How does a small helical protein hold on to a surface made largely of loops, where charged side chains and exposed backbone lie beside hydrophobic ones? Covering the oily groups pays, but covering a polar group costs it water, and that loss needs compensation. This is the problem posed by our target, an ester cyclase from Actinomycetota. Every structure and outcome here is computed, a plausible estimate rather than a measurement.

The target sequence is: MSEENKALARRSWEAPDNLDIIDEVYAPDLVWHDPGQEIHGTEEAKQFIATYKSAFPDMSATVEDEIAEGDKVVTRWTLRGSHQGEIEEFGPPTGRQVEIKGISISRIEGGKIVEEWNSYDNLGVMQQLGLVPEK

Our starting minibinder, 90 residues long, is: HGLTEEEIDDLEATAEKALILLRMLMNLAKNPGYPKEKFNRNLKEFKEGVERLAVLAEAISDEEIKRNLKEWLEVWKKKVAKYEEIKAKQ

Folding the sequences together gives this model.
């Protein structure tokens, strides 16, 4: 059970640009909790990923660690990409590379992720993109 | 940079808060039944953040960093205008 849950969560991260996986891994009534926003349902989640893939076409993730207990999996991850397209938050492409570390908690019911909480370094993204001066 | 350490801290905090506020506005605007008072409060704070960042940007001595921040702020200023139009339709 916990090994199955870890495999499910890992699968979602190892192909972050594969929109077909979203229907296999996430419940249709999924809720993602990100800083400042909630994404509801798999159709909205696909749009969210497509927007970020458009701006960071080489985006990839590494699963650094996984811990499972009960119906939850904690994933420690590193996301990488190059800013090659316009996106509302960060404007026109800078050409810069980013490496962002984060932690997610996924809640699993009936073999699918039904809820997920994400935390990551937004200021670090802006600094690496050269949009905020570094000390 | 042309900024004091305190001004850099202010810029960092203001930029991160403004990013979160922008995401909140984007999320609220998806649903026509959004809570108007929450939207208006977040918009006021986002606008104030953008204005503060514009002030701090002028003090940056590194021309590349200044240009990057100002270009970024032009995108966010357009978002302020967009959400002001949405507010006006309430």
């Amino acid at each position: 059970m916990s090994e199955e849950n870890k495999a499910l969560a890992r699968r979602s991260w190892e192909a972050p640009d594969n929109l077909d996986i979203i229907d296999e891994v996430y419940a249709p009534d999924l809720v993602w909790h990100d800083p400042g926003q909630e994404i509801h349902g798999t159709e909205e989640a696909k749009q969210f990923i497509a927007t970020y893939k458009s701006a960071f076409p080489d985006m990839s993730a590494t699963v650094e660690d996984e811990i499972a207990e009960g119906d939850k999996v904690v994933t420690r991850w590193t996301l990488r990409g190059s800013h090659q397209g316009e996106i509302e938050e960060f404007g026109p492409p800078t050409g810069r590379q980013v490496e962002i570390k984060g932690i997610s908690i996924s809640r699993i019911e009936g073999g699918k992720i039904v809820e997920e909480w994400n935390s990551y370094d937004n200021l670090g993204v802006m600094q690496q993109l050269g949009l905020v001066p570094e000390k | 940079h042309g900024l004091t350490e305190e001004e850099i801290d202010d810029l960092e905090a203001t930029a991160e808060k403004a990013l979160i506020l922008l995401r909140m506005l984007m999320n609220l605007a998806k649903n026509p039944g959004y809570p108007k008072e929450k939207f208006n409060r977040n918009l006021k704070e986002f606008k104030e953040g953008v204005e503060r960042l514009a002030v701090l940007a002028e003090a940056i001595s590194d021309e590349e960093i200044k240009r990057n921040l100002k270009e970024w702020l032009e995108v966010w200023k357009k978002k302020v205008a967009k959400y002001e139009e949405i507010k006006a339709k309430q």

The binder's first helix runs from the target's tail, around P133, past M126 and on toward G36 and Q37. Its third helix lies along the target loop that carries E88, E89 and F90. We compare each variant with the parent, meaning the best design so far.

## Variant 1: K79P

We begin in the binder's third helix, where K79 forms a salt bridge with target E88, and replace it with proline. The variant ranks level with the parent, which we keep. Proline only grazes E88, while binder E12 gains a salt bridge to target K135. Perhaps the changes offset each other, or the original ion pair is worth little.

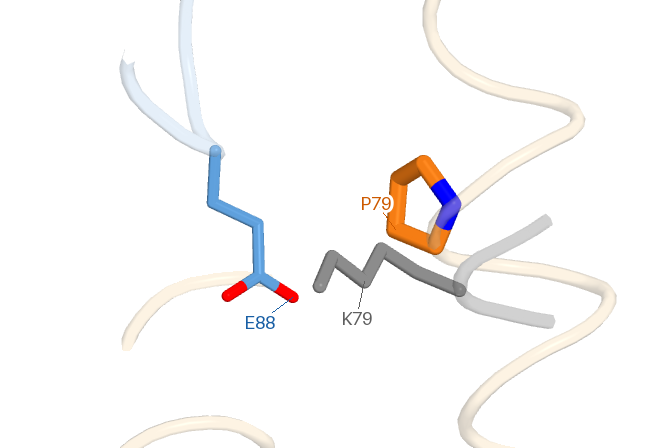
K79P beside target E88, with the old side chain in gray, the new one in orange and the target in blue. Only one of the repeated predictions is pictured each time, with dashes for its possible hydrogen bonds; the text counts only contacts that most of the models share.

## Variant 2: I8S

In the binder's first helix, I8 rests against target K135. Replacing it with serine is expected to enhance affinity, and this becomes the parent. Serine hardly reaches K135, but binder E12 now forms a salt bridge with that lysine. A plausible reading is that a polar residue suits this charged neighborhood better than a branched hydrocarbon.

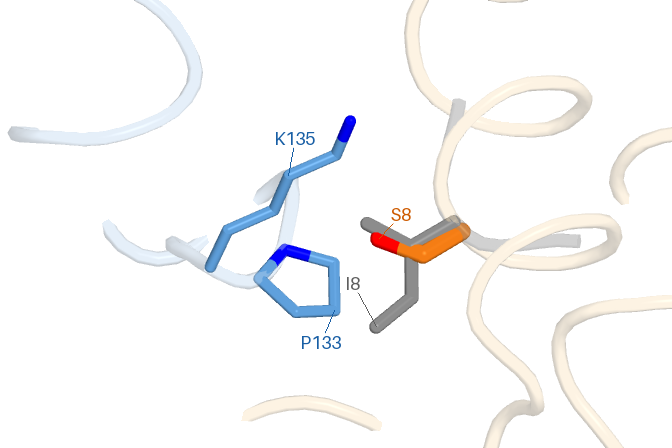
I8S with target P133 and K135.

## Variant 3: R23Y

Farther along that helix, R23 touches target G36, pairs with E89 and hydrogen bonds to N122. With tyrosine here, the ranking holds steady and the parent stays. The ring lies against target G36, Q37 and E89 and hydrogen bonds to E89, so a neutral donor can apparently stand in for the charge.

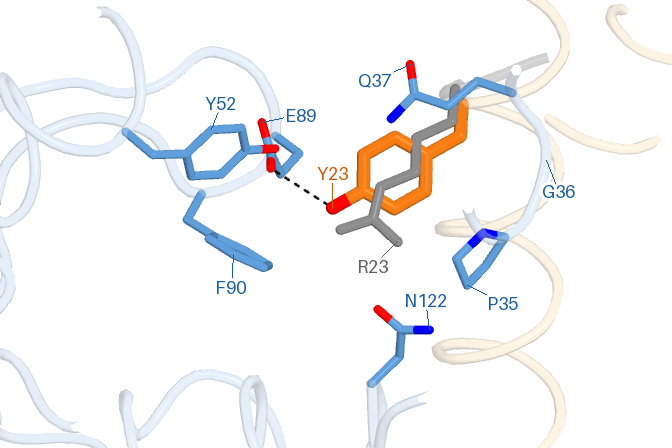
R23Y among target G36, Q37, E89 and N122.

## Variant 4: H1R and R23Y

Now the same tyrosine replacement, facing target E89, comes with H1R at the binder's tip, where histidine touches target P133. The pair performs like the parent in silico and is set aside. Y23 repeats its contacts, and R1 finds no lasting partner, suggesting that the terminal contact matters little.

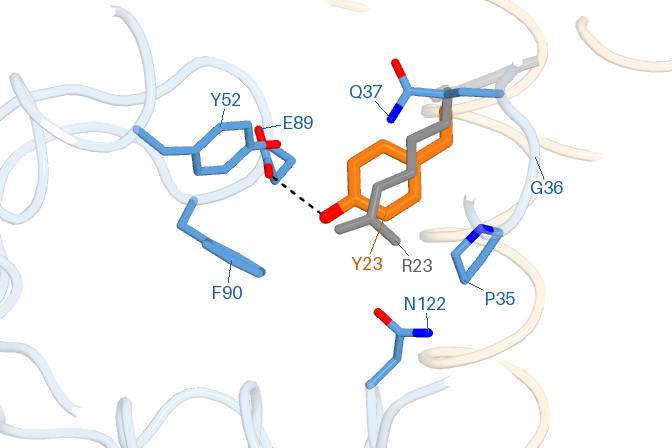
R23Y, from the paired replacement, near target G36, Q37 and E89.

## Variant 5: H1S

What if binder H1, lying against target P133, is replaced alone, by serine? Predicted affinity is essentially unchanged, and we keep histidine. Serine has no stable hold on the target either, which again suggests that this end of the chain contributes little.

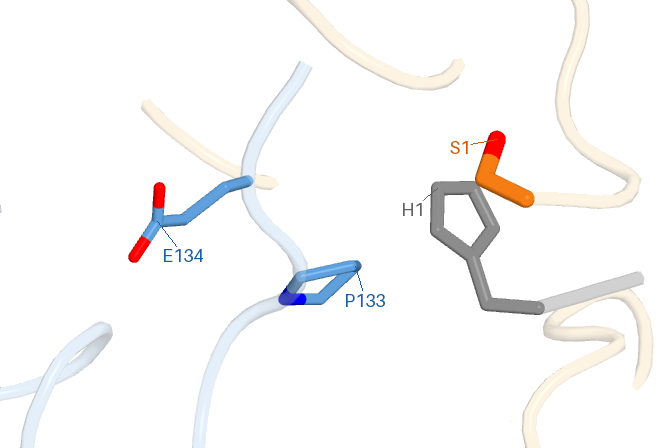
H1S near target P133 and E134.

## Variant 6: E12D and L69Y

Binder E12 touches target L123, hydrogen bonds to Q127 and pairs with K135. We shorten it to aspartate, while third-helix L69, which skims target L131, becomes tyrosine. Together they rank alongside the parent, and neither is retained. D12 keeps the salt bridge but loses the hydrogen bond, and Y69 reaches target P133. A loss and a gain may cancel, or both may be unimportant.

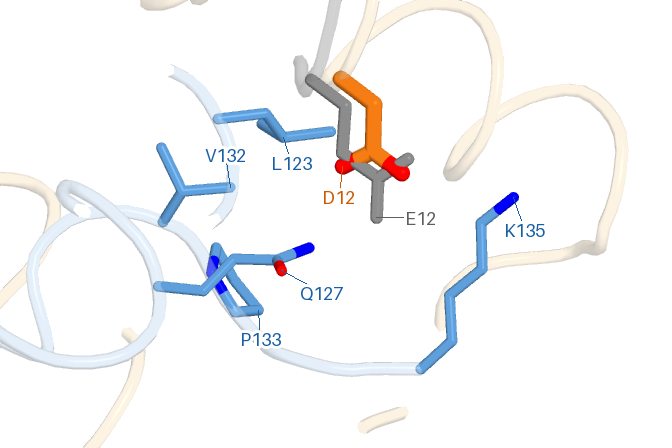
E12D with target L123, Q127 and K135.

## Variant 7: R23W

We return to binder R23, the partner of target E89 and N122, and try tryptophan. No change in affinity is expected, so arginine remains. The indole spreads over target P35, G36, Q37 and N122 and hydrogen bonds to E89. Meanwhile, binder L19 loses touch with target N122, and binder I20 with target P35, so the ring may simply take over its neighbors' work.

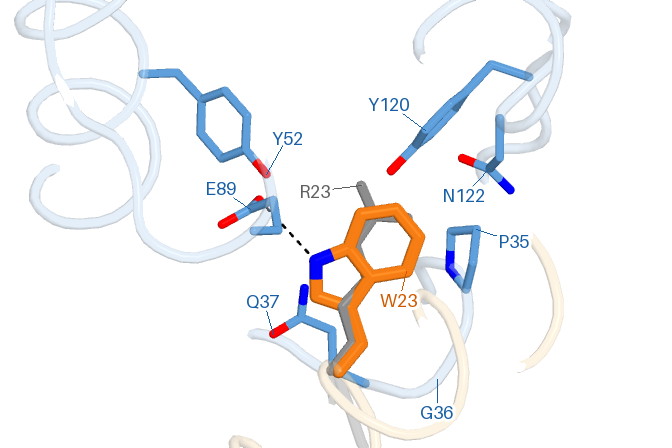
R23W among target P35, G36, Q37, E89 and N122.

## Variant 8: I65Y

In the binder's third helix, I65 sits against target P133. A tyrosine here matches the parent in silico and is not carried forward. It extends to target G130 and V132 while keeping P133, but covering more of this loop seems to bring no net benefit.

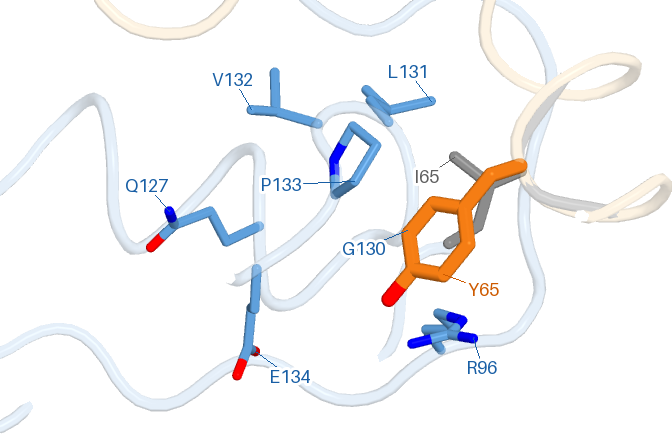
I65Y beside target G130, V132 and P133.

## Variant 9: S8Q

Binder S8, scarcely in contact with target K135, now becomes glutamine. The variant ranks about the same, and serine stays. Glutamine lies along K135 and hydrogen bonds to the backbone of target P133, while binder E12 loses its salt bridge to K135. Either polar residue appears acceptable, each with its own arrangement of contacts.

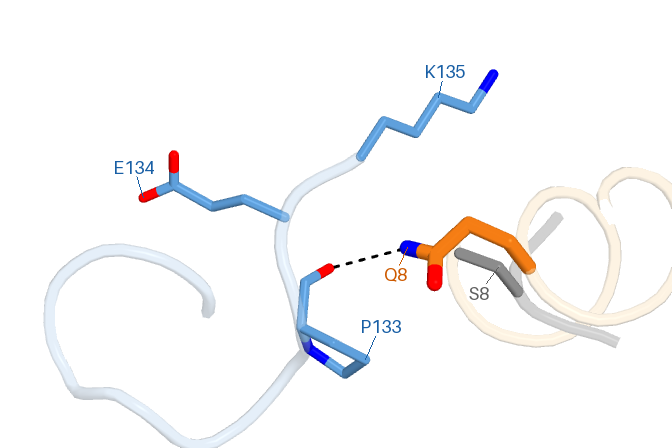
S8Q with target P133, E134 and K135.

## Variant 10: L11M and K79H

Here first-helix L11, nestled against target V132 and P133, becomes methionine, and binder K79, paired with target E88, becomes histidine. Predicted affinity stays where it was, as does the parent. Methionine preserves the hydrophobic contacts, and histidine trades the salt bridge for a hydrogen bond to E88's backbone. Both look like workable substitutes.

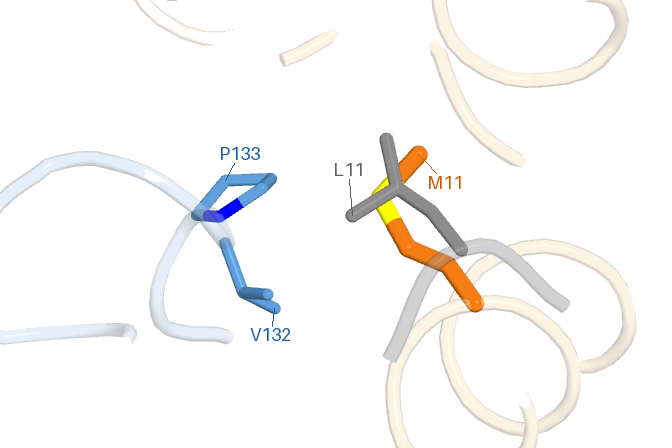
L11M against target V132 and P133.

## Variant 11: L11S

Next, the same leucine, on target V132 and P133, is replaced with serine. This is expected to reduce affinity, so we keep leucine. Serine makes no persistent contact with the target. Since methionine was tolerated, the likely requirement is a nonpolar side chain long enough to cover the valine and proline.

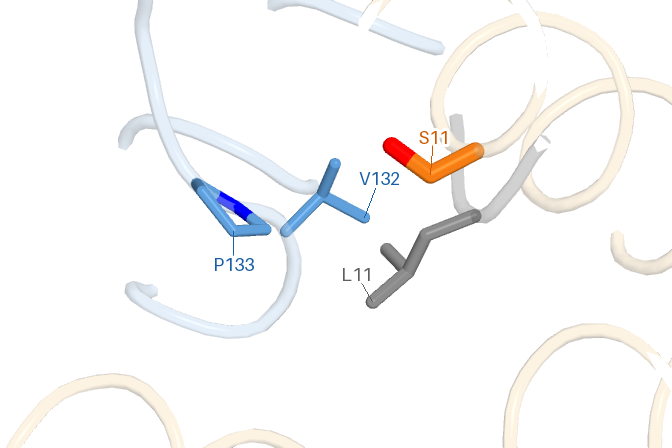
L11S with target V132 and P133.

## Variant 12: Y83F

Binder Y83, in the third helix, has no regular contact with the target, and phenylalanine removes just its hydroxyl. The variant outperforms the parent in silico and takes its place. F83 also stays off the target. Elsewhere, binder L22, I65 and E71 gain contacts with target E89, G130 and P92, respectively. The helices may settle differently, but the local contacts do not explain the result.

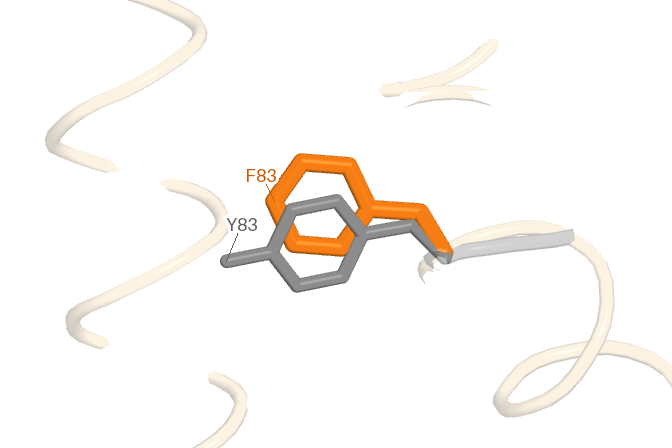
Y83F, with no target residue close enough to be drawn.

## Variant 13: L69K

Binder L69, at the fringe of target L131, becomes lysine. The ranking is much the same, and the parent stands. Lysine donates a hydrogen bond to the backbone of L131, which may only repay the cost of taking water from its charged tip.

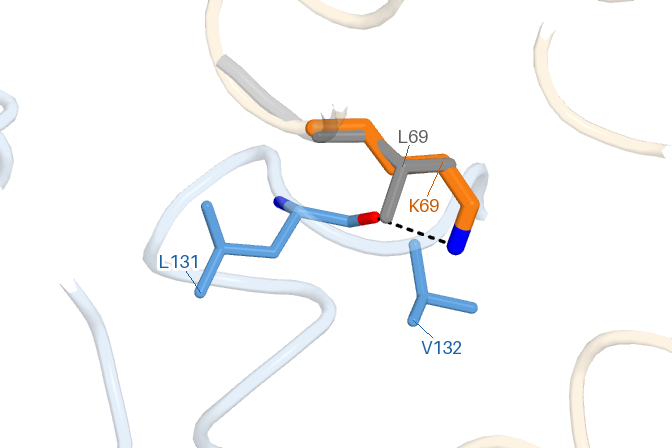
L69K near target L131 and V132.

## Variant 14: M24Y

First-helix M24 touches target G36, and their backbones share a hydrogen bond. Replacing it with tyrosine leaves expected affinity unchanged, so methionine remains. The packing disappears but the hydrogen bond survives, presumably because a bond between backbones asks little of the side chain.

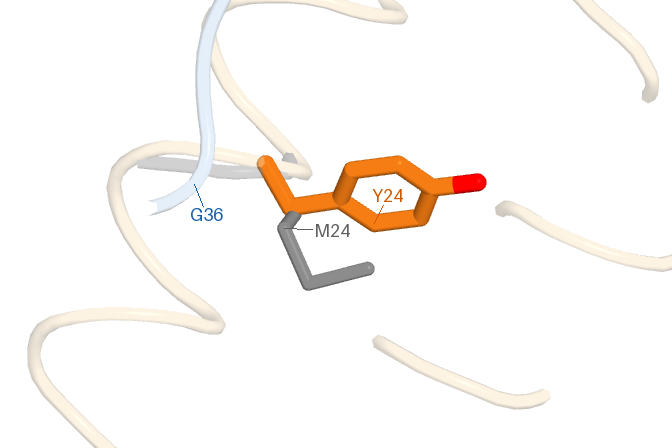
M24Y beside target G36.

## Variant 15: M26R and W72M

In the binder's first helix, M26, which touches target E88, becomes arginine. In its third, methionine replaces W72, which contacts target F90, M126, L131 and V132 and hydrogen bonds to the backbone of E89. The combination ranks better, and both replacements enter the parent.

R26 forms salt bridges with target E88 and E89 and a hydrogen bond with Q37. M72 gives up the backbone bond and V132, but fits against target F90, G91, M126 and L131. Arginine may complement the acidic loop, and flexible methionine may adapt well to the hydrophobic patch. Because they arrive together, we cannot credit either alone.

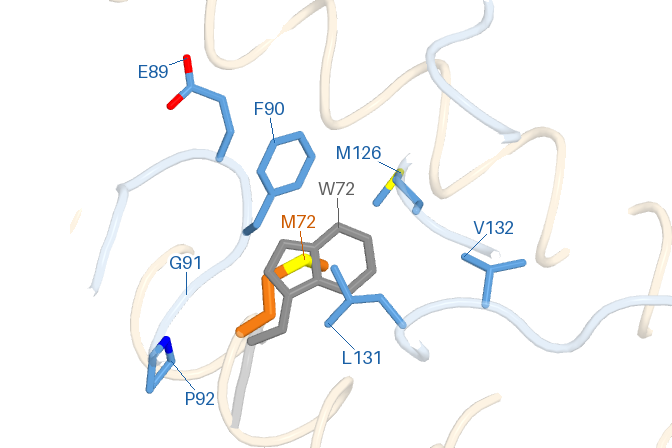
W72M among target E89, F90, G91, M126, L131 and V132.

## Variant 16: R26F

Now binder R26, with its links to target Q37, E88 and E89, becomes phenylalanine. The variant ties with the parent in silico, and arginine stays. F26 has no sustained target contact, so those salt bridges appear dispensable. That hints at a role for M72 in the preceding gain, although W72M was not tried alone.

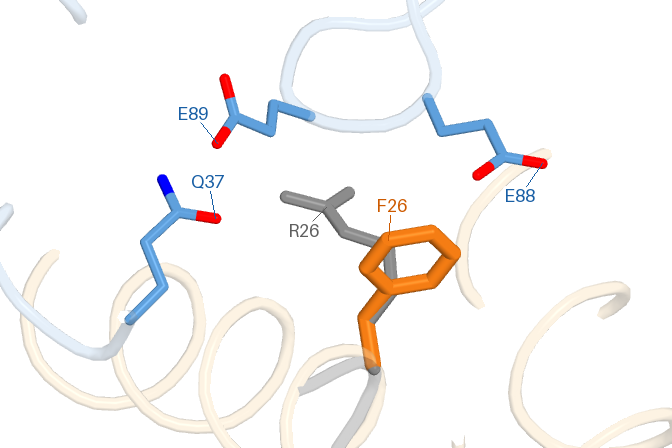
R26F near target Q37, E88 and E89.

## Variant 17: M24Q and R26Q

Glutamine replaces both binder M24, on target G36, and binder R26, paired with target E88 and E89. The ranking shows no clear shift, and we adopt neither. Q24 preserves the packing and backbone bond, while Q26 hydrogen bonds to E88. Again, position 26 seems not to need a charge.

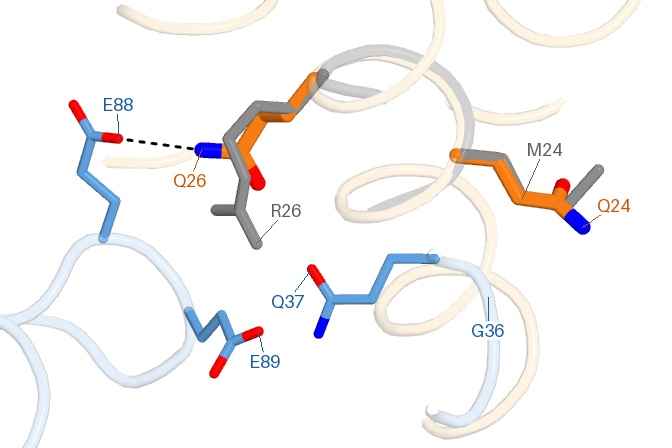
R26Q and M24Q with target G36, Q37, E88 and E89.

## Variant 18: I65T

Binder I65, now touching target G130 and P133, is replaced with threonine. Modelled affinity is comparable, and the parent is retained. Threonine keeps only P133, and binder N68 loses its hydrogen bond to the backbone of target G130. With both larger and smaller residues tolerated, position 65 looks permissive.

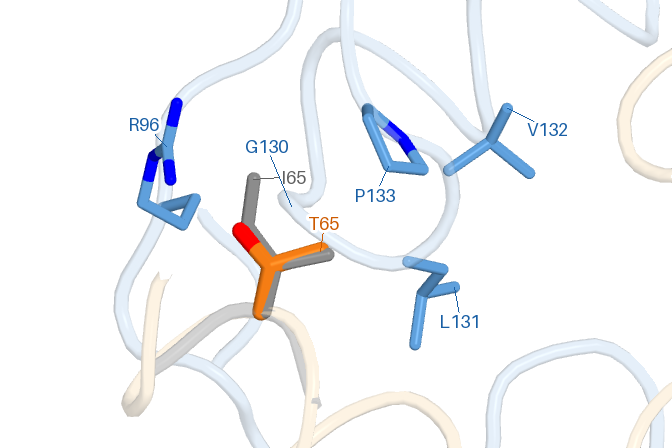
I65T beside target G130 and P133.

## Variant 19: R23H

Binder R23 now hydrogen bonds to target N122 and the backbone of P35, besides pairing with E89. Histidine in its place ranks on a par with the parent, so arginine stays. H23 keeps the P35 bond, lies against target G36 and Q37, and hydrogen bonds to E89. Every residue tried here can both pack and donate a hydrogen bond, which may explain their equivalence.

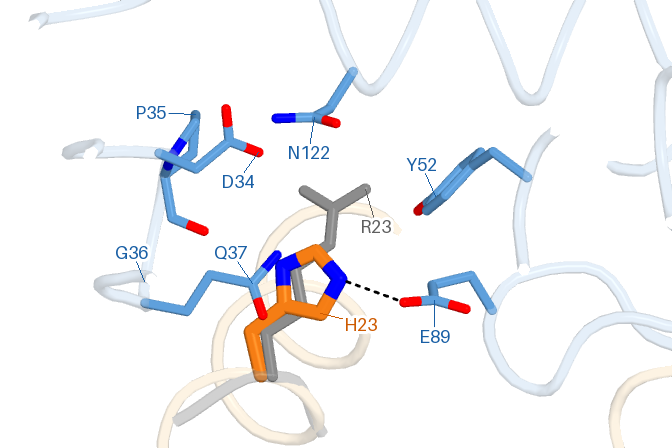
R23H among target P35, G36, Q37, E89 and N122.

## The resulting design

The best design carries I8S, M26R, W72M and Y83F. It ranks far better than the start, and its interface is predicted with confidence.

Its sequence is: HGLTEEESDDLEATAEKALILLRMLRNLAKNPGYPKEKFNRNLKEFKEGVERLAVLAEAISDEEIKRNLKEMLEVWKKKVAKFEEIKAKQ

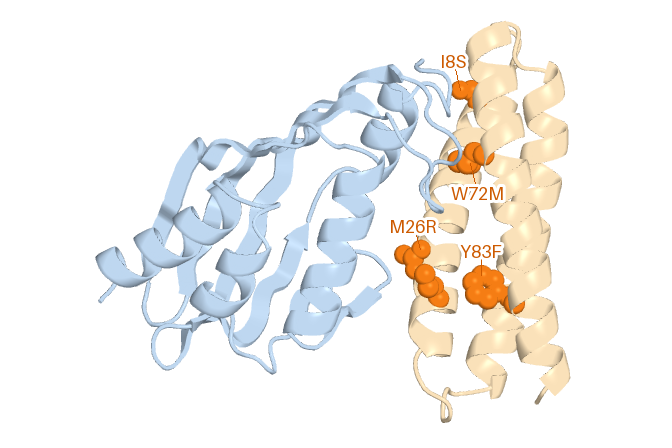
The final complex, with the target in pale blue, the binder in pale orange and side chains that differ from the start as orange spheres.

So what does this target want? The predictions favor hydrophobic cover for its hydrophobic residues. The clearest case is binder position 11, where leucine or methionine covers target V132 and P133. Binder L19 and M72 meet the patch around target F90 and M126, though L19 was never varied and M72 arrived with another replacement. At binder position 8, beside target K135, a polar residue is favored, and away from the interface, position 83 does better with phenylalanine than tyrosine.

Facing the target's acidic E88 and E89, the best design places R23, R26 and K79, yet none of these charges appears individually essential. Position 23 accepts various sizable hydrogen bond donors, and binder positions 1, 24, 26, 65, 69 and 79 tolerate the replacements tried. The predictions argue against a small polar residue at 11 or a return to isoleucine at 8, and against assuming that an extra salt bridge or hydrogen bond will make a better binder.